Mutating a helical minibinder against an Acinetobacter DUF305 protein

The target was a DUF305 domain-containing protein from Acinetobacter, possibly just one domain of it. Its sequence: MSEQQSATTSNSNDSSEFYSLSTRAYMELTSRMHADMQINYTGNADIDFMRGMIPHHQVVVDMAKVALKYGYDPEVRMLAKNMILAQDIDIKVINAWLKRHFL

The site was a helical stretch from target Pro74 to Val93, with a mix of hydrophobic, polar and charged side chains.

The binder began as this 76-residue design: SDSSSSSFRRSILRQMARLLRRMESFFGDDDPEVRELIERAKEIVREAERDGPSEESVAELPKLLQRILERYLDRQ

Modelled complex:
């Protein structure tokens, strides 16, 4: 019974297609985050931190964009916009550091 | 409530002020346009800290910071 709630209508758990568009978007981003965080570490803590923070920041940006696409609450939307700006600034700083260190 | 909304605006103001200081430290040097935008943003922060952040100031600050970032990226 568990995943099949009987008949064709019984695919309620397998009916993850009934999740809202925003829920599906968040779930997909979470799945991509795990894959993107699998970087090859060098053993240098500074390099590994700077390289690893780029995909982390990108996921935050993407989640904020989902909130802006589907969300209505003005305070949440304002926070999401500000988070995108903050991540973009940090990505710029990170990339400049990596470039200076020929990485 | 209104008290809750005012607290949220102050939190946003503090966040924007911190971002502005980071941008000034990293970006704010030789481009007169960037310097002018930074000074305009600093003035808005000072006014909001004194008088309390309005909906307008909280909405305007991120736009100014976005313009600073975009101008910097355009220069390379």
């Amino acid at each position: 019974m568990s995943e099949q709630q009987s008949a064709t209508t019984s695919n309620s758990n397998d009916s993850s297609e009934f999740y809202s568009l925003s829920t599906r978007a968040y779930m997909e981003l979470t799945s991509r985050m795990h894959a993107d965080m699998q970087i090859n570490y060098t053993g240098n803590a500074d390099i590994d931190f700077m390289r690893g923070m780029i995909p982390h920041h990108q996921v935050v940006v993407d989640m904020a964009k989902v909130a802006l696409k589907y969300g209505y609450d003005p305070e949440v939307r304002m926070l999401a916009k500000n988070m995108i700006l903050a991540q973009d600034i940090d990505i710029k700083v990170i990339n400049a550091w990596l470039k200076r260190h020929f990485l | 409530s209104d008290s809750s909304s005012s607290s949220f605006r102050r939190s946003i103001l503090r966040q924007m002020a911190r971002l502005l200081r980071r941008m000034e430290s990293f970006f704010g040097d030789d481009d007169p346009e960037v310097r002018e935008l930074i000074e305009r943003a600093k003035e808005i922060v000072r006014e909001a800290e004194r008088d309390g952040p309005s909906e307008e100031s909280v909405a305007e600050l991120p736009k100014l910071l976005q313009r600073i970032l975009e101008r910097y990226l355009d220069r390379q």

Nothing was measured experimentally, so all structures and binding effects here are computed predictions. Each trial mutated the parent sequence, meaning the best binder up to that point.

1. Per the model, Met23 to Phe with Phe26 to Tyr probably lowered affinity. Both mutations added bulk to binder helix 1, but neither parent nor variant could be placed reliably on the target, so the cause was unclear.

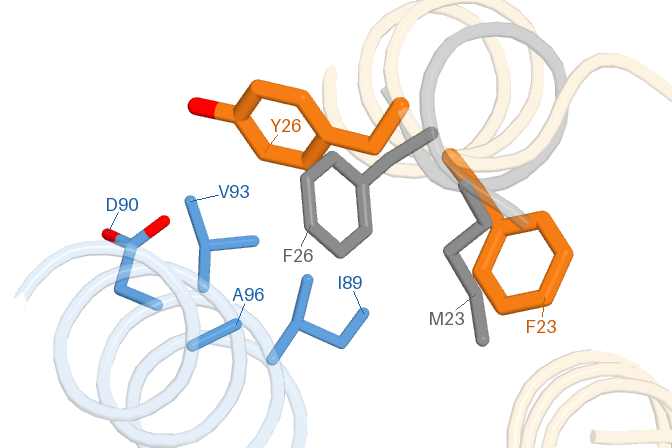
Met23 to Phe and Phe26 to Tyr, with old side chains gray, new ones orange, and target Ile89, Asp90, Val93 and Ala96 blue. In every panel, a dashed line is a polar contact in that particular model; some don't hold up in repeat predictions, and the text doesn't count them.

2. The form carrying Phe26 to Asp and Phe27 to Val was predicted to perform worse than the parent sequence. Removing two aromatic rings from helix 1 may have cost useful hydrophobic surface, though the binding geometry remained uncertain.

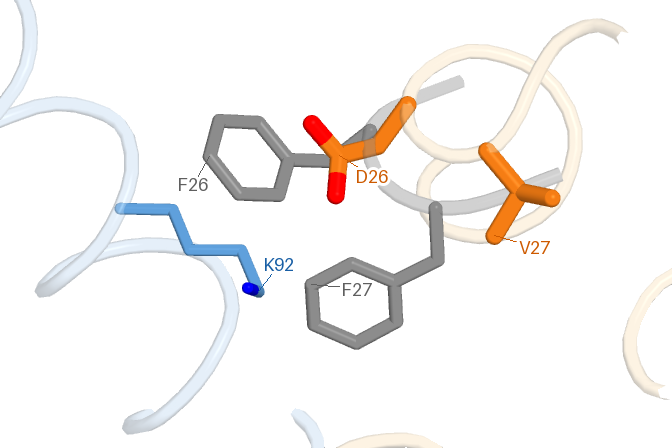
Phe26 to Asp and Phe27 to Val with target Lys92, the old binder overlaid on the new pose.

3. With Leu19 to Phe and Gln66 to Glu, the binder was expected to grip more loosely. Helix 1 gained a ring and helix 3 a negative charge, but there were no dependable contacts to interpret.

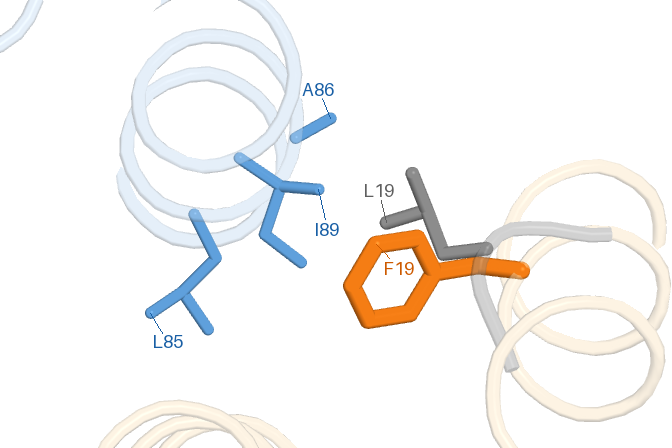
Leu19 to Phe with target Leu85, Ala86 and Ile89.

4. Met16 to Tyr with Phe27 to Asp probably left modelled affinity unchanged, and the parent sequence was kept. Helix 1 gained one aromatic and lost another, still without a well-defined placement.

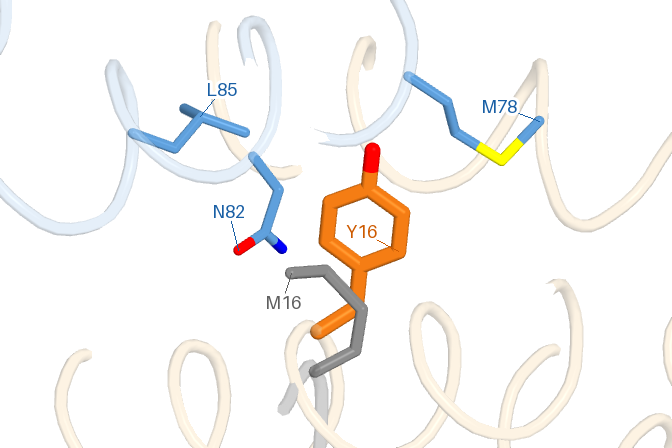
Met16 to Tyr with target Met78, Asn82 and Leu85.

5. The variant with Phe8 to Arg and Phe26 to Ile fared worse in the prediction. Two helix 1 rings gave way to a charged and a branched side chain, in a complex too uncertain to explain the drop.

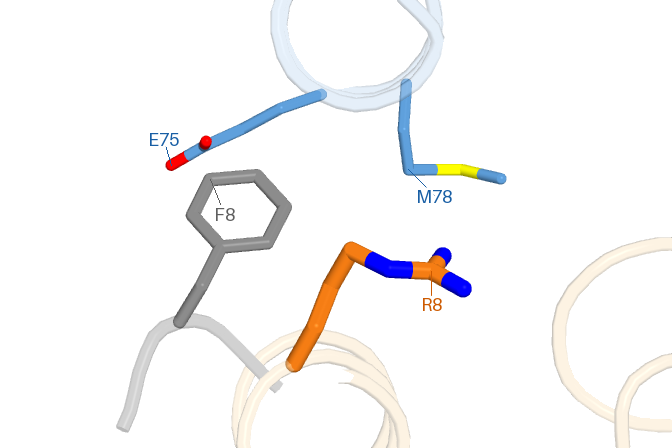
Phe8 to Arg with target Glu75 and Met78.

6. After Leu19 to Arg and Gln66 to Met, the computed grip was looser. Putting a charge in place of a helix 1 leucine may have been costly, but no trustworthy arrangement emerged to confirm that.

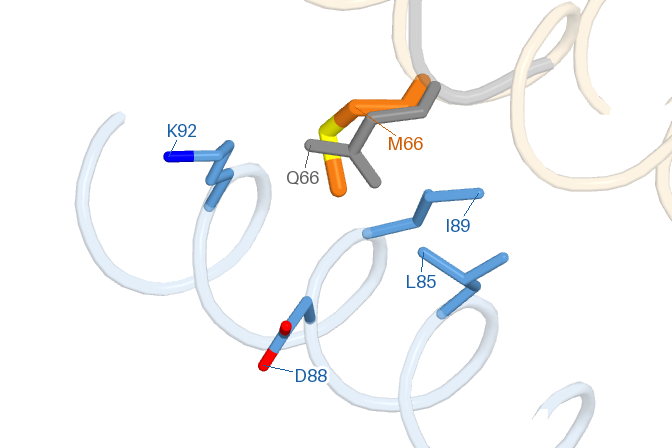
Gln66 to Met with target Leu85, Asp88, Ile89 and Lys92, the old binder overlaid on the new pose.

7. Per the model, Arg22 to Lys with Gln66 to Ala probably boosted affinity, and both mutations were carried forward. The binder now had a credible position on the target. Lys22 on helix 1 formed a salt bridge with target Asp90, while Ala66 on helix 3 only grazed target Leu85. The shorter lysine may have suited the spacing to the carboxylate, and alanine may have steadied its helix, but their contributions could not be separated.

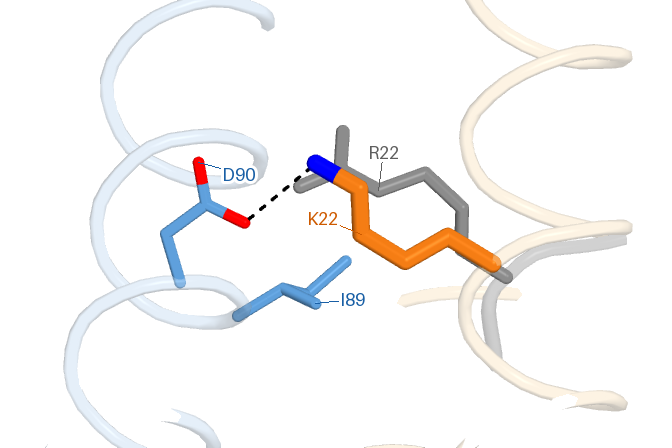
Arg22 to Lys with target Ile89 and Asp90.

8. The form with Leu73 to Asp and Arg75 to Ala was predicted to outperform the parent sequence and replaced it. Near the end of helix 3, Leu73 had rested against target Lys92. Asp73 kept that contact and added a salt bridge, a plausible source of the gain. Binder position 75 made no consistent contact before or after, although an indirect effect remained possible.

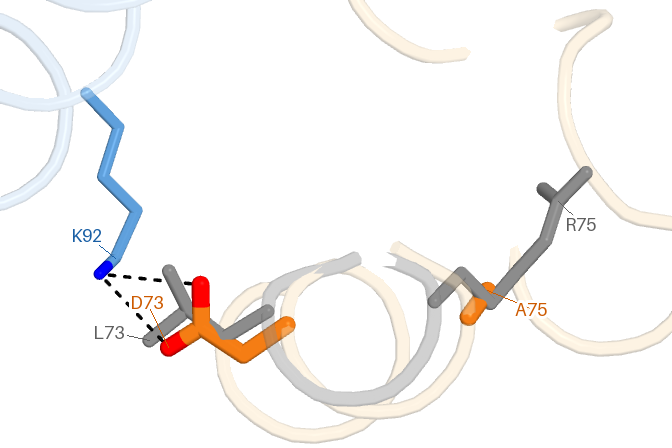
Leu73 to Asp and Arg75 to Ala with target Lys92.

9. With Phe26 to Tyr and Pro62 to Tyr, the binder was expected to grip far more tightly, and this became the parent sequence. Either ring at position 26 lay against target Val93. On helix 3, Pro62 had touched target Asn82, whereas Tyr62 reached target Lys81 and Leu85. Replacing proline probably favored the helix, while the ring offered a broad face to the leucine and the lysine's hydrocarbon stem.

Helix 1 contacts also changed. Binder Arg9 met target Met78, and binder Ile12 gained contact with target Leu79 and a backbone hydrogen bond to target Asn82, from which binder Met16 eased away. Tyr26 had also appeared in the weaker prediction of trial 1, so position 62 seemed the likelier contributor, but neither mutation was tested alone.

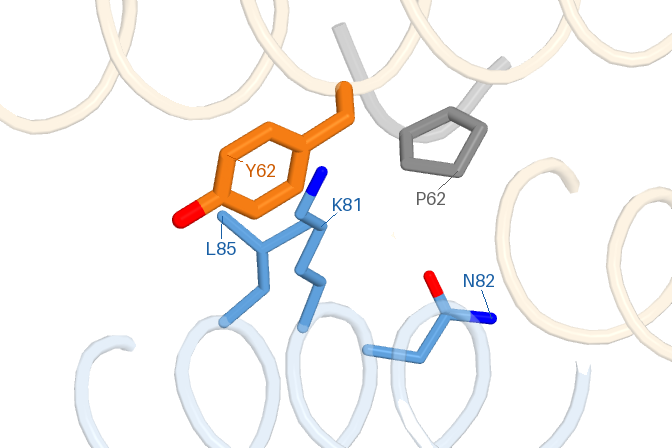
Pro62 to Tyr with target Lys81, Asn82 and Leu85.

10. Glu55 to Ile with Tyr62 to Phe probably lowered modelled affinity. On helix 3, Ile55 kept the contact with target Met78 and added target Pro74, while Phe62 retained the tyrosine's partners. Despite extra packing elsewhere, binder Ile12 lost its hydrogen bond to target Asn82, and binder Lys22 left target Ile89. Those losses may have outweighed the added hydrophobic contact.

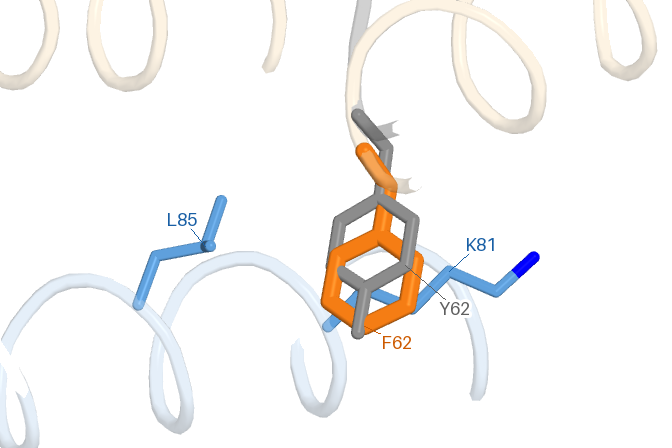
Tyr62 to Phe with target Lys81 and Leu85.

11. The variant carrying Met16 to Gln and Tyr62 to Phe was computed to perform worse than the parent sequence. Met16 had only brushed target Asn82, whereas Gln16 sat against it and formed a hydrogen bond. However, binder Ile12 and Gln15 both lost their bonds to that asparagine, suggesting that the new amide competed with them. Phe62 again kept the ring contacts.

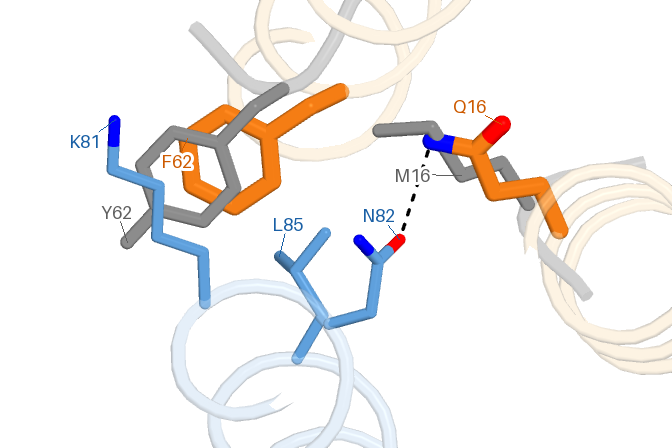
Met16 to Gln and Tyr62 to Phe with target Lys81, Asn82 and Leu85.

12. After Glu55 to Met and Val58 to Pro, the predicted grip loosened. Pro58 still touched target Met78, but binder position 55 and Arg9 no longer did so steadily. Proline lacks a backbone NH and may also have disturbed helix 3.

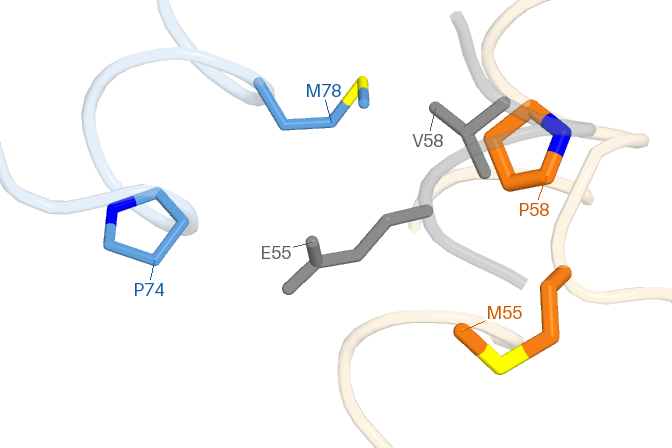
Glu55 to Met and Val58 to Pro with target Pro74 and Met78.

13. Per the model, Met23 to Val with Tyr62 to Phe probably lowered affinity sharply. Val23 still met target Ile89 and Phe62 kept its neighbors, but binder Phe27 lost target Ile89, binder Leu69 lost target Leu85, and the Ile12 hydrogen bond disappeared. The other Phe62 variants had fallen less, suggesting that short, branched valine was a poor substitute for flexible methionine in helix 1.

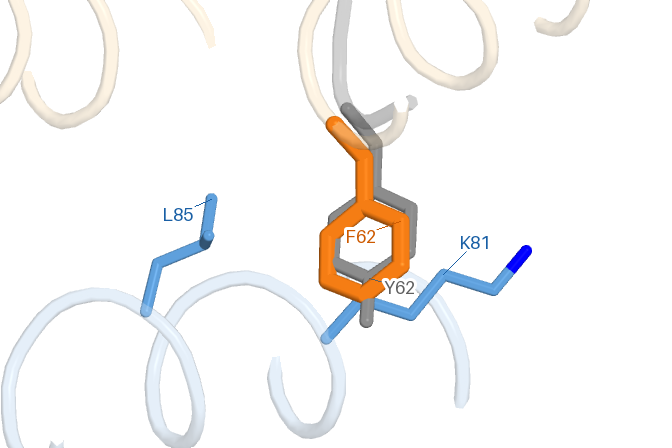
Tyr62 to Phe beside target Lys81 and Leu85.

14. The form with Gln15 to Thr and Tyr26 to Leu did worse than the parent sequence in the prediction. Gln15 had hydrogen-bonded to target Asn82, which the shorter threonine scarcely reached. Leu26 stayed against target Val93, but neighboring binder Phe27 lost target Ile89 and Lys92. Either loss could have mattered.

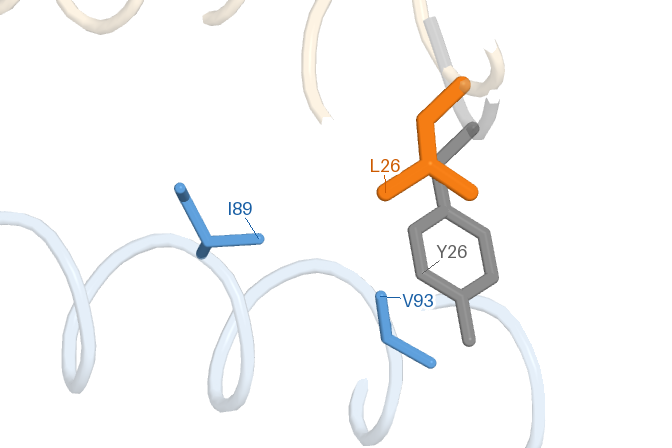
Tyr26 to Leu with target Ile89 and Val93.

15. With Leu69 to His and Asp73 to Ile, the binder was expected to grip far more loosely. Leu69 had spanned target Leu85, Ile89 and Lys92, and histidine exchanged the last of these for target Asp88. Ile73 touched target Lys92 but could not form the salt bridge. Placing a polar ring on hydrophobic surface while removing a charge pair plausibly explained the drop. Helix 1 also lost contacts, including that of Leu19 with target Ile89.

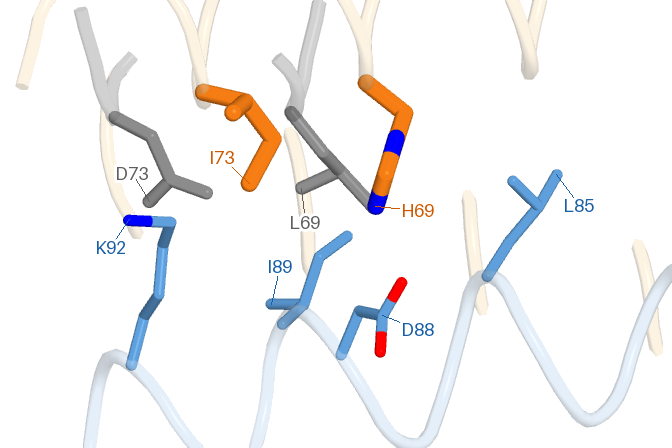
Leu69 to His and Asp73 to Ile with target Leu85, Asp88, Ile89 and Lys92.

16. Phe8 to Leu with Arg9 to Glu probably reduced computed affinity. Early in helix 1, Leu8 preserved the contact with target Glu75, but Glu9 lost the arginine's hold on target Met78, as did binder Glu55. Repulsion between the new carboxylate and target Glu75 may have contributed.

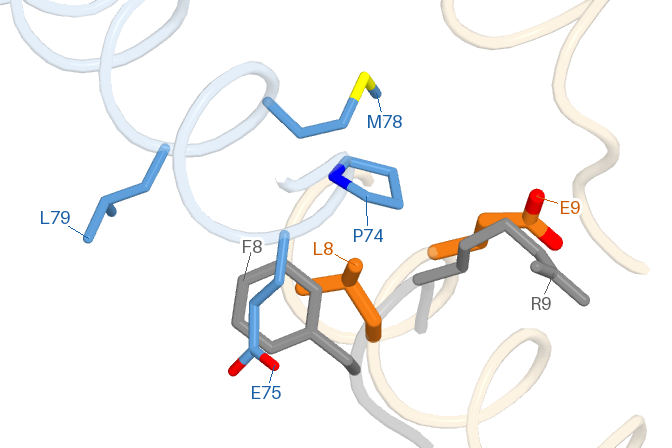
Phe8 to Leu and Arg9 to Glu with target Pro74, Glu75, Met78 and Leu79.

17. The variant with Tyr26 to Gln and Val58 to Ala was predicted to perform far worse than the parent sequence. Gln26 only skimmed target Ile89 and Val93, and Ala58 offered target Met78 a smaller side chain. Binder Ser5 and Arg9 gained a hydrogen bond and a salt bridge, respectively, to target Glu75. These apparently could not offset the thinner hydrophobic packing and the loss of binder Ile12's hydrogen bond.

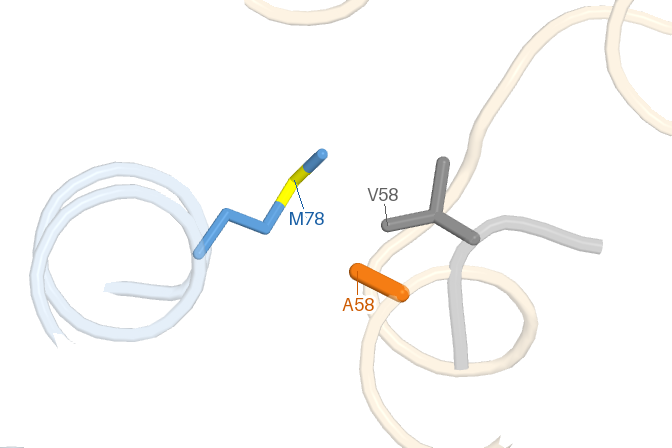
Val58 to Ala with target Met78.

The best design overall came from trial 9 and carried Arg22 to Lys, Phe26 to Tyr, Pro62 to Tyr, Gln66 to Ala, Leu73 to Asp and Arg75 to Ala. It was predicted to bind far better than the start, with a confidently modelled interface. Its sequence: SDSSSSSFRRSILRQMARLLRKMESYFGDDDPEVRELIERAKEIVREAERDGPSEESVAELYKLLARILERYDDAQ

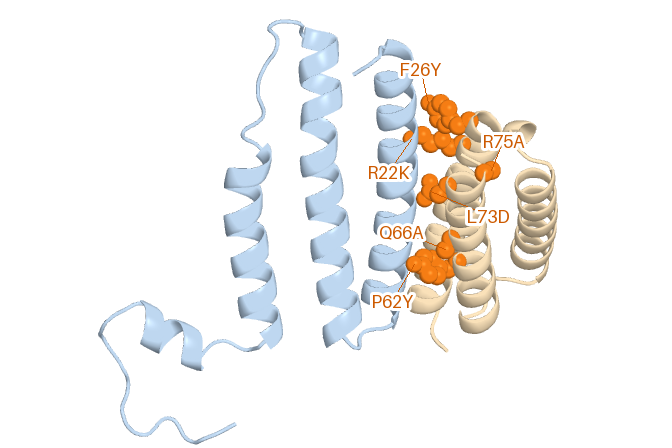
The whole final complex, with the target pale blue, the binder pale orange, and side chains that differ from the start as orange spheres.

For this target, the predictions favored a hydrophobic strip formed by binder helices 1 and 3. Binder Ile12 and Val58 covered target Met78, while binder Leu19, Met23, Phe27, Leu65 and Leu69 covered the surface around target Leu85 and Ile89. The best design had an aromatic at binder position 26 against target Val93 and a tyrosine at 62 against target Lys81 and Leu85. Every Phe62 variant fared worse, although each carried a second mutation and no hydrogen bond from the tyrosine to the target explained the preference.

Around that strip, the predictions favored matched polar partners: binder Lys22 for target Asp90, binder Asp73 for target Lys92, and hydrogen bonds from binder Gln15 and Ile12 to target Asn82. Because mutations came in pairs, the changes to avoid were inferences: proline at binder position 58 or 62, smaller side chains at 15, 23 or 58, polar replacements at 19 or 69, loss of the ring at 26, and an acid at 9. New contacts often failed to improve predicted binding when established ones were lost along the way.